# Reading a minibinder's interface with FliS

Our starting design is a helical minibinder of 82 residues. Its first two helices and the loop between them sit against a mostly helical surface of the target, the flagellar export chaperone FliS from Acidobacteriota.

Target sequence: MNAYAKSADAYLTQRIMSASPEQQAALIMEAGQRHLGRSIQALNRNDISGAATSLTRVLDAITEATLRLNYEDGGELVENLEKLYDWWTRELVAAGHLKDAKRLAVVAEQMGDIRQAWEQFHEKKTGAVQGAEPSFGNQVI

Starting design: MTERERIKRYLRRKAERYAKTGGKPNLSPGVVVVILRALEDDDELLRFIEELADEMAGPSAEFSDRLRVLIEAAREQRRRNQ

This is the structural model for those sequences.
């Protein structure tokens, strides 16, 4: 293992341990996206058991994101995020049961949008104001 | 922070909100699954939820009732697993 690989591993560990709540939420969304991509790939090759296993990981990620929401400080934004996360859970269960990779892909795209919004929110709070207001979009059903 | 601590924090935040606002209680479906799994063998969490249900009977009877549904589901689950 070269020195660059060891430094990158140590850097990633430090980044995770020092992540703000918003960065942690973004990391959870990214992990959920990866598992959802794996589920879609498994469906595409008729690996139903592998698809279900990966989908369970997505549901776990959504639940973790929900448990980390701060209802006292977040107001309407946090309430709308919880509603969106609840909708994802129902949609993934339904689409997974039907083996509907297209509906899974729609959720994956939305998770990516929310990941970006969490990252933008972190950037705004750290004083690196870019002038743009973070947007989670109107994804609530 | 442990899973039990995250669950307790989530339920306390919900309780505080409903005591202040009186809104219709809502528990996320994924969180309910996690709570029921934890309650299979976590007596401390069960006692916490029982105490919270009692505490909330005045401020938000509907939220207290939702917690008691969880408690009964957990007890039934334990009976089946004997």
């Amino acid at each position: 293992m070269n020195a660059y690989a060891k430094s990158a591993d140590a850097y990633l560990t430090q980044r995770i341990m020092s992540a703000s709540p918003e960065q942690q939420a973004a990391l959870i969304m990214e992990a959920g996206q990866r598992h959802l991509g794996r589920s879609i790939q498994a469906l595409n090759r008729n690996d139903i058991s592998g698809a279900a296993t990966s989908l369970t990981r997505v549901l776990d990620a959504i639940t973790e994101a929900t448990l980390r929401l701060n209802y006292e400080d977040g107001g309407e934004l946090v309430e709308n995020l919880e509603k969106l996360y609840d909708w994802w859970t129902r949609e993934l269960v339904a689409a997974g049961h039907l083996k509907d990779a297209k509906r899974l892909a729609v959720v994956a795209e939305q998770m990516g949008d929310i990941r970006q919004a969490w990252e933008q929110f972190h950037e705004k709070k750290t004083g690196a104001v870019q002038g743009a207001e973070p947007s989670f979009g109107n994804q609530v059903i | 922070m442990t899973e039990r601590e995250r669950i307790k924090r989530y339920l306390r935040r919900k309780a505080e909100r409903y005591a202040k606002t009186g809104g219709k209680p809502n528990l996320s479906p994924g969180v309910v699954v996690v709570i029921l799994r934890a309650l299979e063998d976590d007596d401390e969490l069960l006692r916490f939820i029982e105490e919270l249900a009692d505490e909330m009977a005045g401020p938000s009877a509907e939220f207290s009732d939702r917690l008691r549904v969880l408690i009964e589901a957990a007890r039934e689950q334990r009976r089946r697993n004997q």

Every structure and binding effect here is computed rather than measured.

On binder helix 1, Arg6, Lys14 and Arg17 form salt bridges with target Glu64, Glu82 and Glu79, respectively. Binder Tyr10 rests against target Leu67, and binder Arg13 against target Tyr71. Helix 2 brings Val31 onto target Thr66 and Leu67. Each variant is built on, and compared with, the best design so far, which we call the template.

## The loop and its surroundings

Q: If we make E3L/S28N/D41S, do we lose affinity?

A: No, we gain predicted affinity, and this becomes the template. Binder Ser28 hydrogen-bonds to target Glu82 and Asp86, whereas the longer Asn28 reaches target Thr89. Binder Leu3 only grazes target Leu67, and position 41 makes no lasting contact. Elsewhere, binder Asn26 gains a hydrogen bond to target Arg90, and binder Arg13 a salt bridge to target Glu79. We cannot credit any one substitution from this comparison.

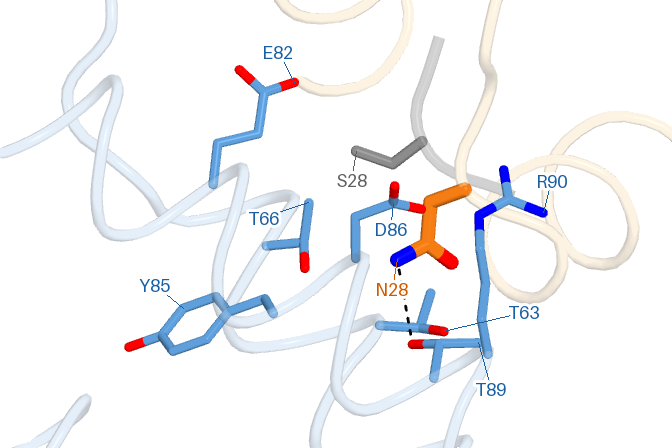
S28N near target Glu82, Asp86 and Thr89, with the old side chain gray, the new one orange and target residues blue. Each close-up shows one of several predicted models, with close polar atoms joined by dashes; only those that persist from model to model count as bonds in the text.

Q: Compare the N28L variant with the template: which binds more tightly?

A: The template, by a wide predicted margin. Leucine is similar in size to asparagine but lacks the amide that bonds to target Thr89, and the binder can no longer be placed reliably. The site probably needs a polar partner.

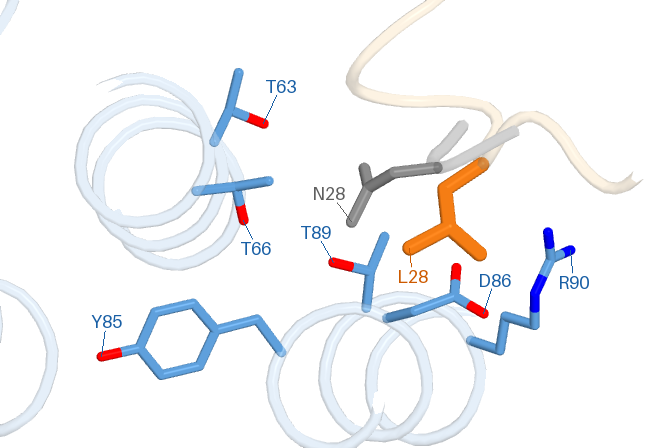
N28L laid onto the template's pose, near target Asp86 and Thr89.

Q: Would we regret ordering R17W/L27V/N28K?

A: Probably; predicted binding gets much worse. The variant removes both the arginine paired with target Glu79 and the asparagine bonded to target Thr89, and alters Leu27, whose backbone meets target Arg90. No dependable arrangement emerges, and we cannot divide the blame.

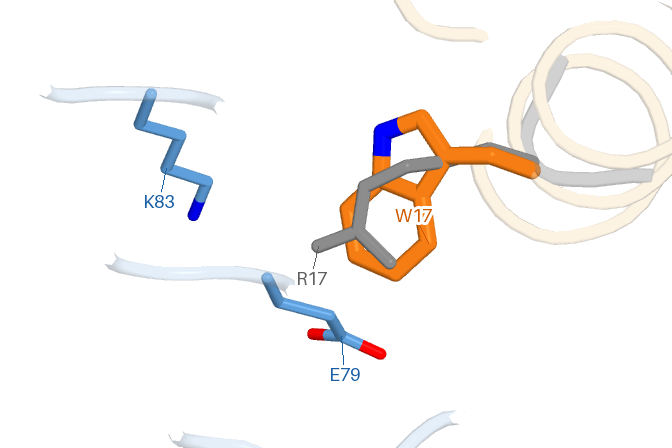
R17W overlaid on the template's pose, beside target Glu79 and Lys83.

Q: Does A61P help or hurt?

A: It helps predicted binding, and joins the template. Position 61 lies in binder helix 4, where neither residue keeps contact with the target. Proline may usefully restrict the backbone, but the contacts do not explain the gain.

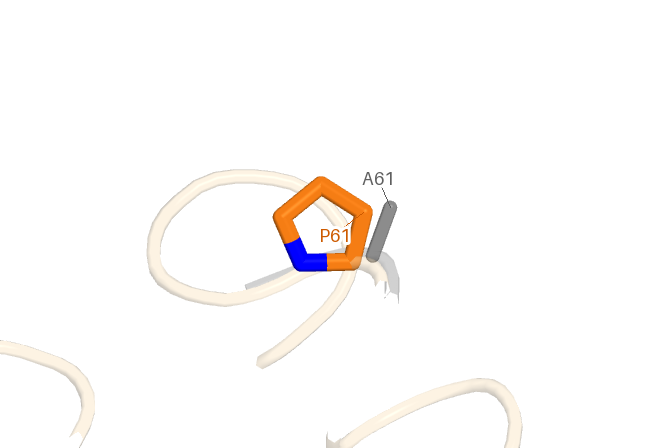
A61P, with no target residue close enough to draw.

## The charged face of helix 1

Q: Does R13I/R17E/G30N improve complementarity at the interface?

A: No, modelled binding worsens sharply, leaving the placement uncertain. In this template, binder Arg13 leans on target Tyr71, Arg17 pairs with target Glu82, and Gly30 brushes target Thr63. Putting an acid opposite an acid is a plausible cause, though the other substitutions may contribute.

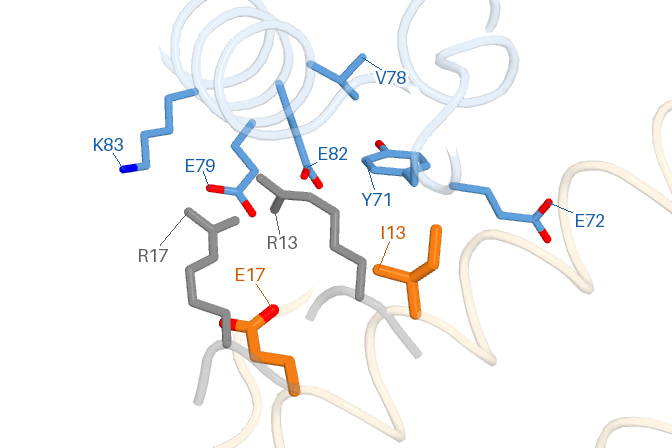
R13I and R17E near target Tyr71, Glu79 and Glu82.

Q: True or false: K14Q would boost affinity.

A: False; computed affinity goes far down. Binder Lys14 forms salt bridges with target Glu82 and Asp86, while neutral glutamine offers only a hydrogen bond to Glu82. Binder Asn28 also loses its bond to target Asp86. This acidic patch appears to want a positive charge.

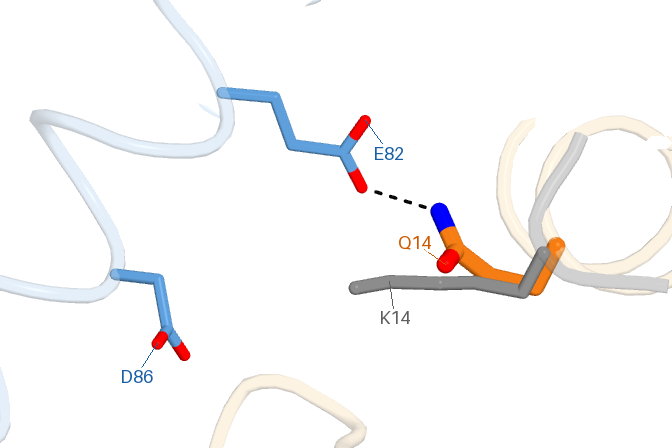
K14Q beside target Glu82 and Asp86.

## Where the loop meets helix 2

Q: If we make N28S, do we lose affinity?

A: Yes, predicted affinity falls steeply, and no clear binding mode remains. Binder Asn28 bonds to target Asp86 and Thr89 in this template, and serine may be too short to do the same. Because this reverses S28N alone, it suggests that asparagine contributes to the first variant's gain.

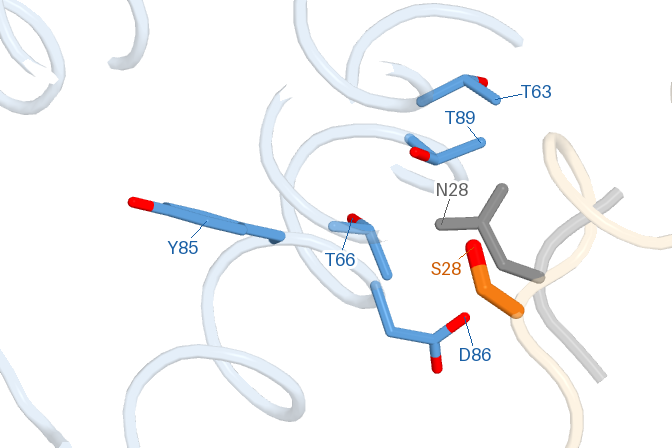
N28S near target Tyr85, Asp86 and Thr89.

Q: Which binds more tightly, the N28T/P29T/G30N variant or the template?

A: The template is predicted to, by far. The variant gives up the Asn28 amide, the Pro29 ring that lies against target Thr89 and Arg90, and the compact Gly30. Any of these could explain why it has no convincing fit.

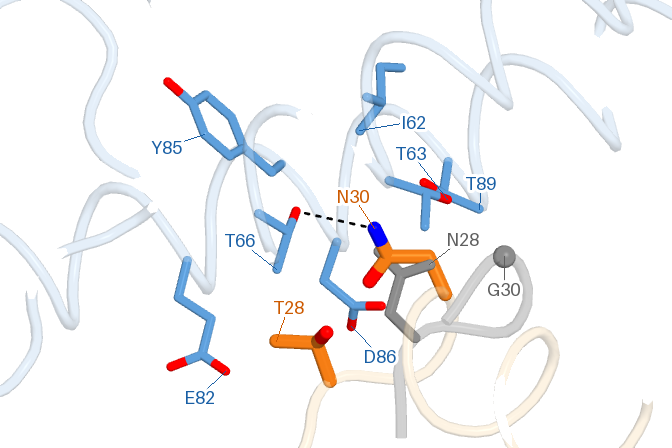
N28T and G30N near target Thr63, Asp86 and Thr89.

Q: Is L27W something we would regret ordering?

A: Probably; expected binding is much weaker. The backbone hydrogen bond to target Arg90 survives, but neighbouring binder Asn28 loses its bond to target Thr89. The bulky indole may act indirectly, by distorting the loop.

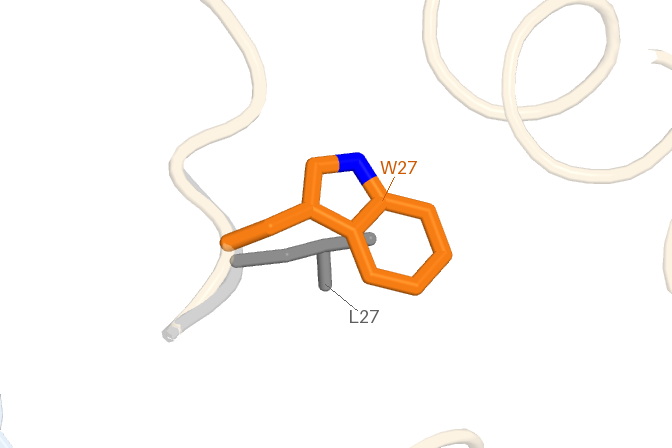
L27W, with no target residue near enough to be shown.

Q: Does G30R help or hurt?

A: It hurts predicted binding badly. Binder Gly30 makes glancing contact with target Thr63, and with arginine there the binder finds no settled position. A light contact need not mean spare room: glycine may be what lets helix 2 approach so closely.

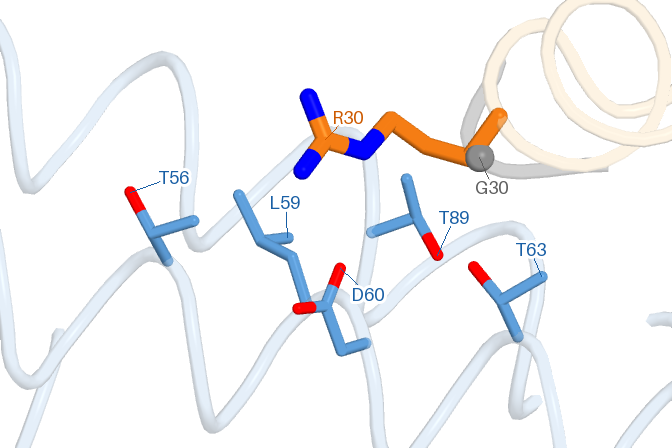
G30R near target Leu59, Asp60 and Thr63.

## Around target Leu67 and Tyr71

Q: Does R9L/N26D/L27F make the surfaces more complementary?

A: No, computed binding is far worse, and the complex is poorly defined. Binder Arg9 hydrogen-bonds to target Asn70 and the Leu69 backbone, which a leucine side chain cannot do. Binder Asn26 and the Leu27 backbone both bond to target Arg90. With both patches altered, the cause stays open.

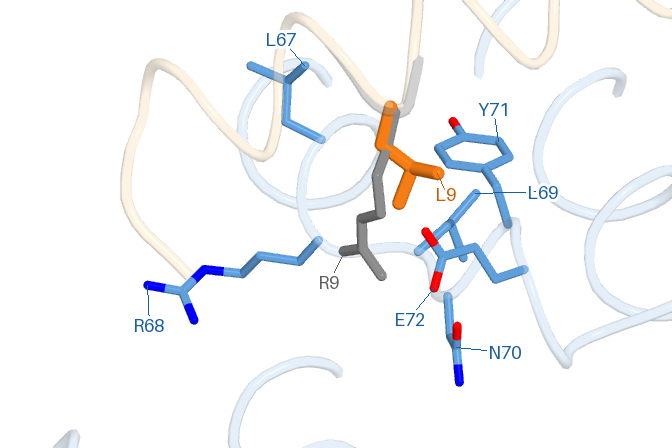
R9L laid onto the template's pose, near target Leu69, Asn70 and Glu72.

Q: True or false: R13Q would raise affinity.

A: False; predicted affinity drops greatly. Glutamine still lies against target Tyr71, as arginine does, but binder Tyr10 loses that same partner, and binder Lys14 and Asn28 let go of target Asp86. Arginine's length or charge may help seat the whole helix.

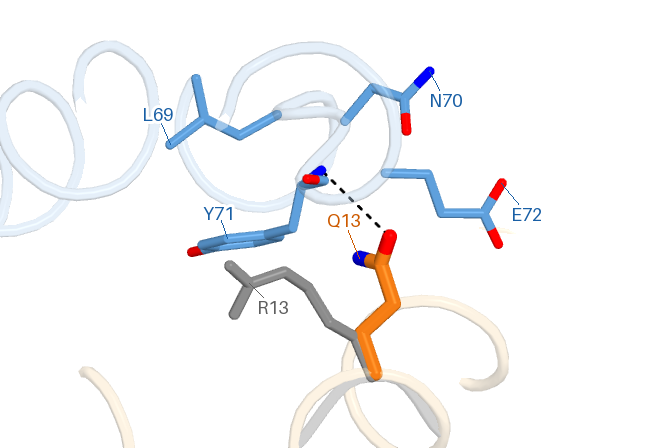
R13Q near target Tyr71, with the old binder laid onto the new pose.

Q: If we make V31D, do we give up affinity?

A: Yes, a great deal of predicted affinity, along with any trustworthy placement. Binder Val31 nestles against target Thr66 and Leu67. Aspartate would probably bury a charge against this largely nonpolar surface, shedding water with little in return.

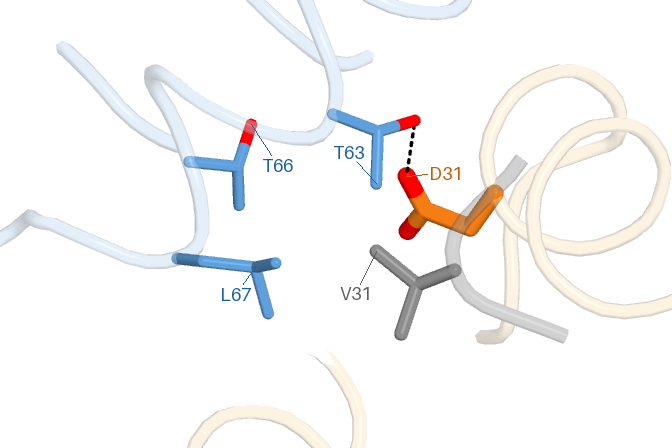
V31D beside target Thr63, Thr66 and Leu67.

Q: Set the Y10F variant beside the template: which holds the target more tightly?

A: The template, and the computed gap is large. Binder Tyr10 fits against target Thr66, Leu67 and Tyr71. Phenylalanine keeps the ring, yet the binder's position becomes doubtful. The hydroxyl seems to matter, although the template's contacts do not show why.

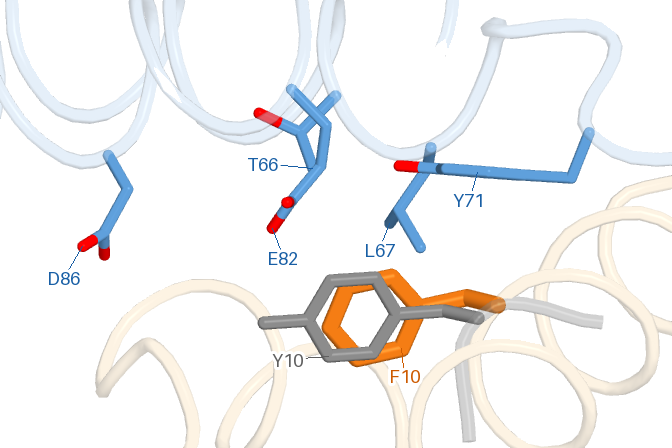
Y10F among target Thr66, Leu67, Tyr71 and Glu82.

## Helix 3 and the flanks of helix 1

Q: As far as binding goes, would we regret ordering E51D?

A: Probably; it is predicted to be far worse. Neither acid at this position in binder helix 3 steadily touches the target, so contacts offer no explanation. Aspartate's lower helix propensity might unsettle the fold.

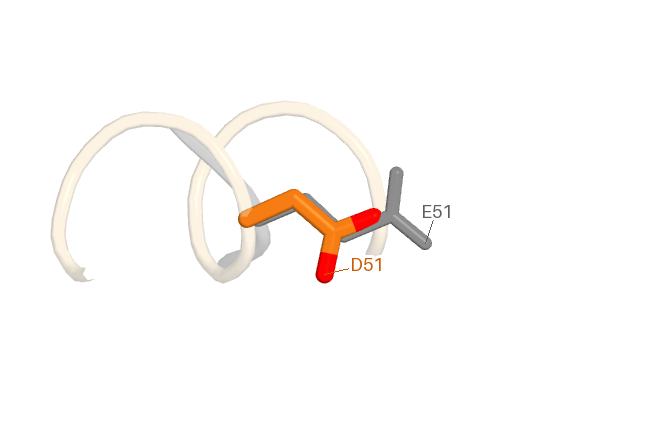
E51D, with no target residue within drawing range.

Q: Does R17E alone help or hurt?

A: It hurts severely in the prediction. The salt bridge to target Glu82 disappears and the binder shifts, leaving Glu17 skimming target Thr56. Bonds to target Asn70 and Asp86 go too. Repulsion from the acidic patch is the likely reason, and may also contribute to the R13I/R17E/G30N result.

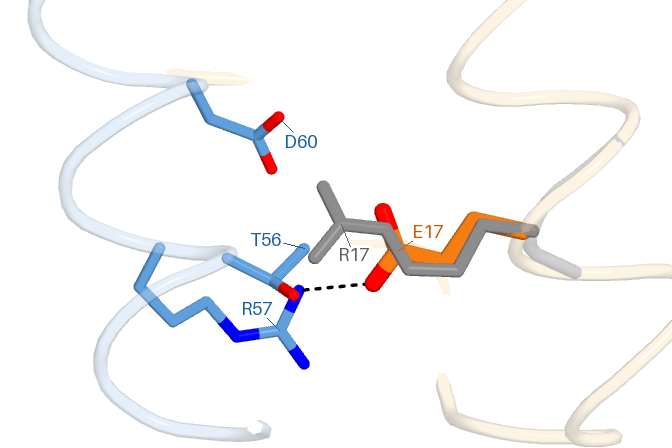
R17E near target Thr56, Arg57 and Asp60, with the old binder laid onto the new pose.

Q: Does R9P improve complementarity with the target?

A: Yes, predicted binding improves, and the substitution is carried forward. Binder Arg9's contacts with target Leu69, Asn70 and Glu72 give way to a proline resting on target Tyr71. Proline often disrupts helices, but its ring pairs well with aromatic side chains, which may compensate here. Binder Lys14 and Asn28 lose their links to target Asp86, so those links appear dispensable.

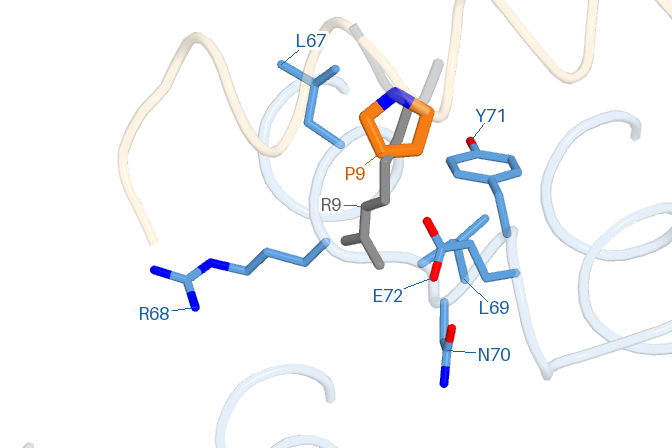
R9P near target Leu69, Asn70, Tyr71 and Glu72.

## The whole interface

The best design combines E3L/R9P/S28N/D41S/A61P. It is predicted to bind far better than the start, with a confidently modelled interface.

Final design: MTLRERIKPYLRRKAERYAKTGGKPNLNPGVVVVILRALESDDELLRFIEELADEMAGPSPEFSDRLRVLIEAAREQRRRNQ

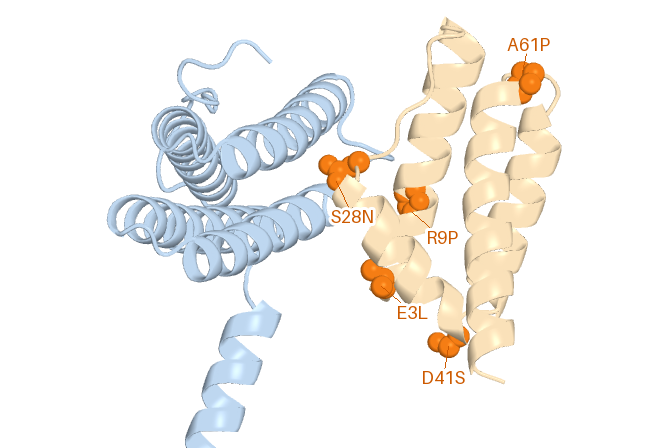
The final complex, with the target pale blue, the binder pale orange and side chains that differ from the start as orange spheres.

The predictions favor a binder that presents positive side chains, here Arg13, Lys14 and Arg17, to the patch formed by target Glu79 and Glu82. Beside it, they favor Pro9, Tyr10 with its hydroxyl, and nonpolar Val31 covering the surface made by target Thr66, Leu67 and Tyr71. Around the loop, they favor Asn26, the Leu27 backbone, Asn28 and Pro29 meeting target Asp86, Thr89 and Arg90, with asparagine preferred over serine or leucine at position 28.

They argue against neutralizing binder position 13 or 14, placing an acid at 17 or 31, and adding bulk at 27 or 30. They also favor Pro61 and Glu51 in the binder's body, where even a conservative substitution away from the target can carry a large predicted cost.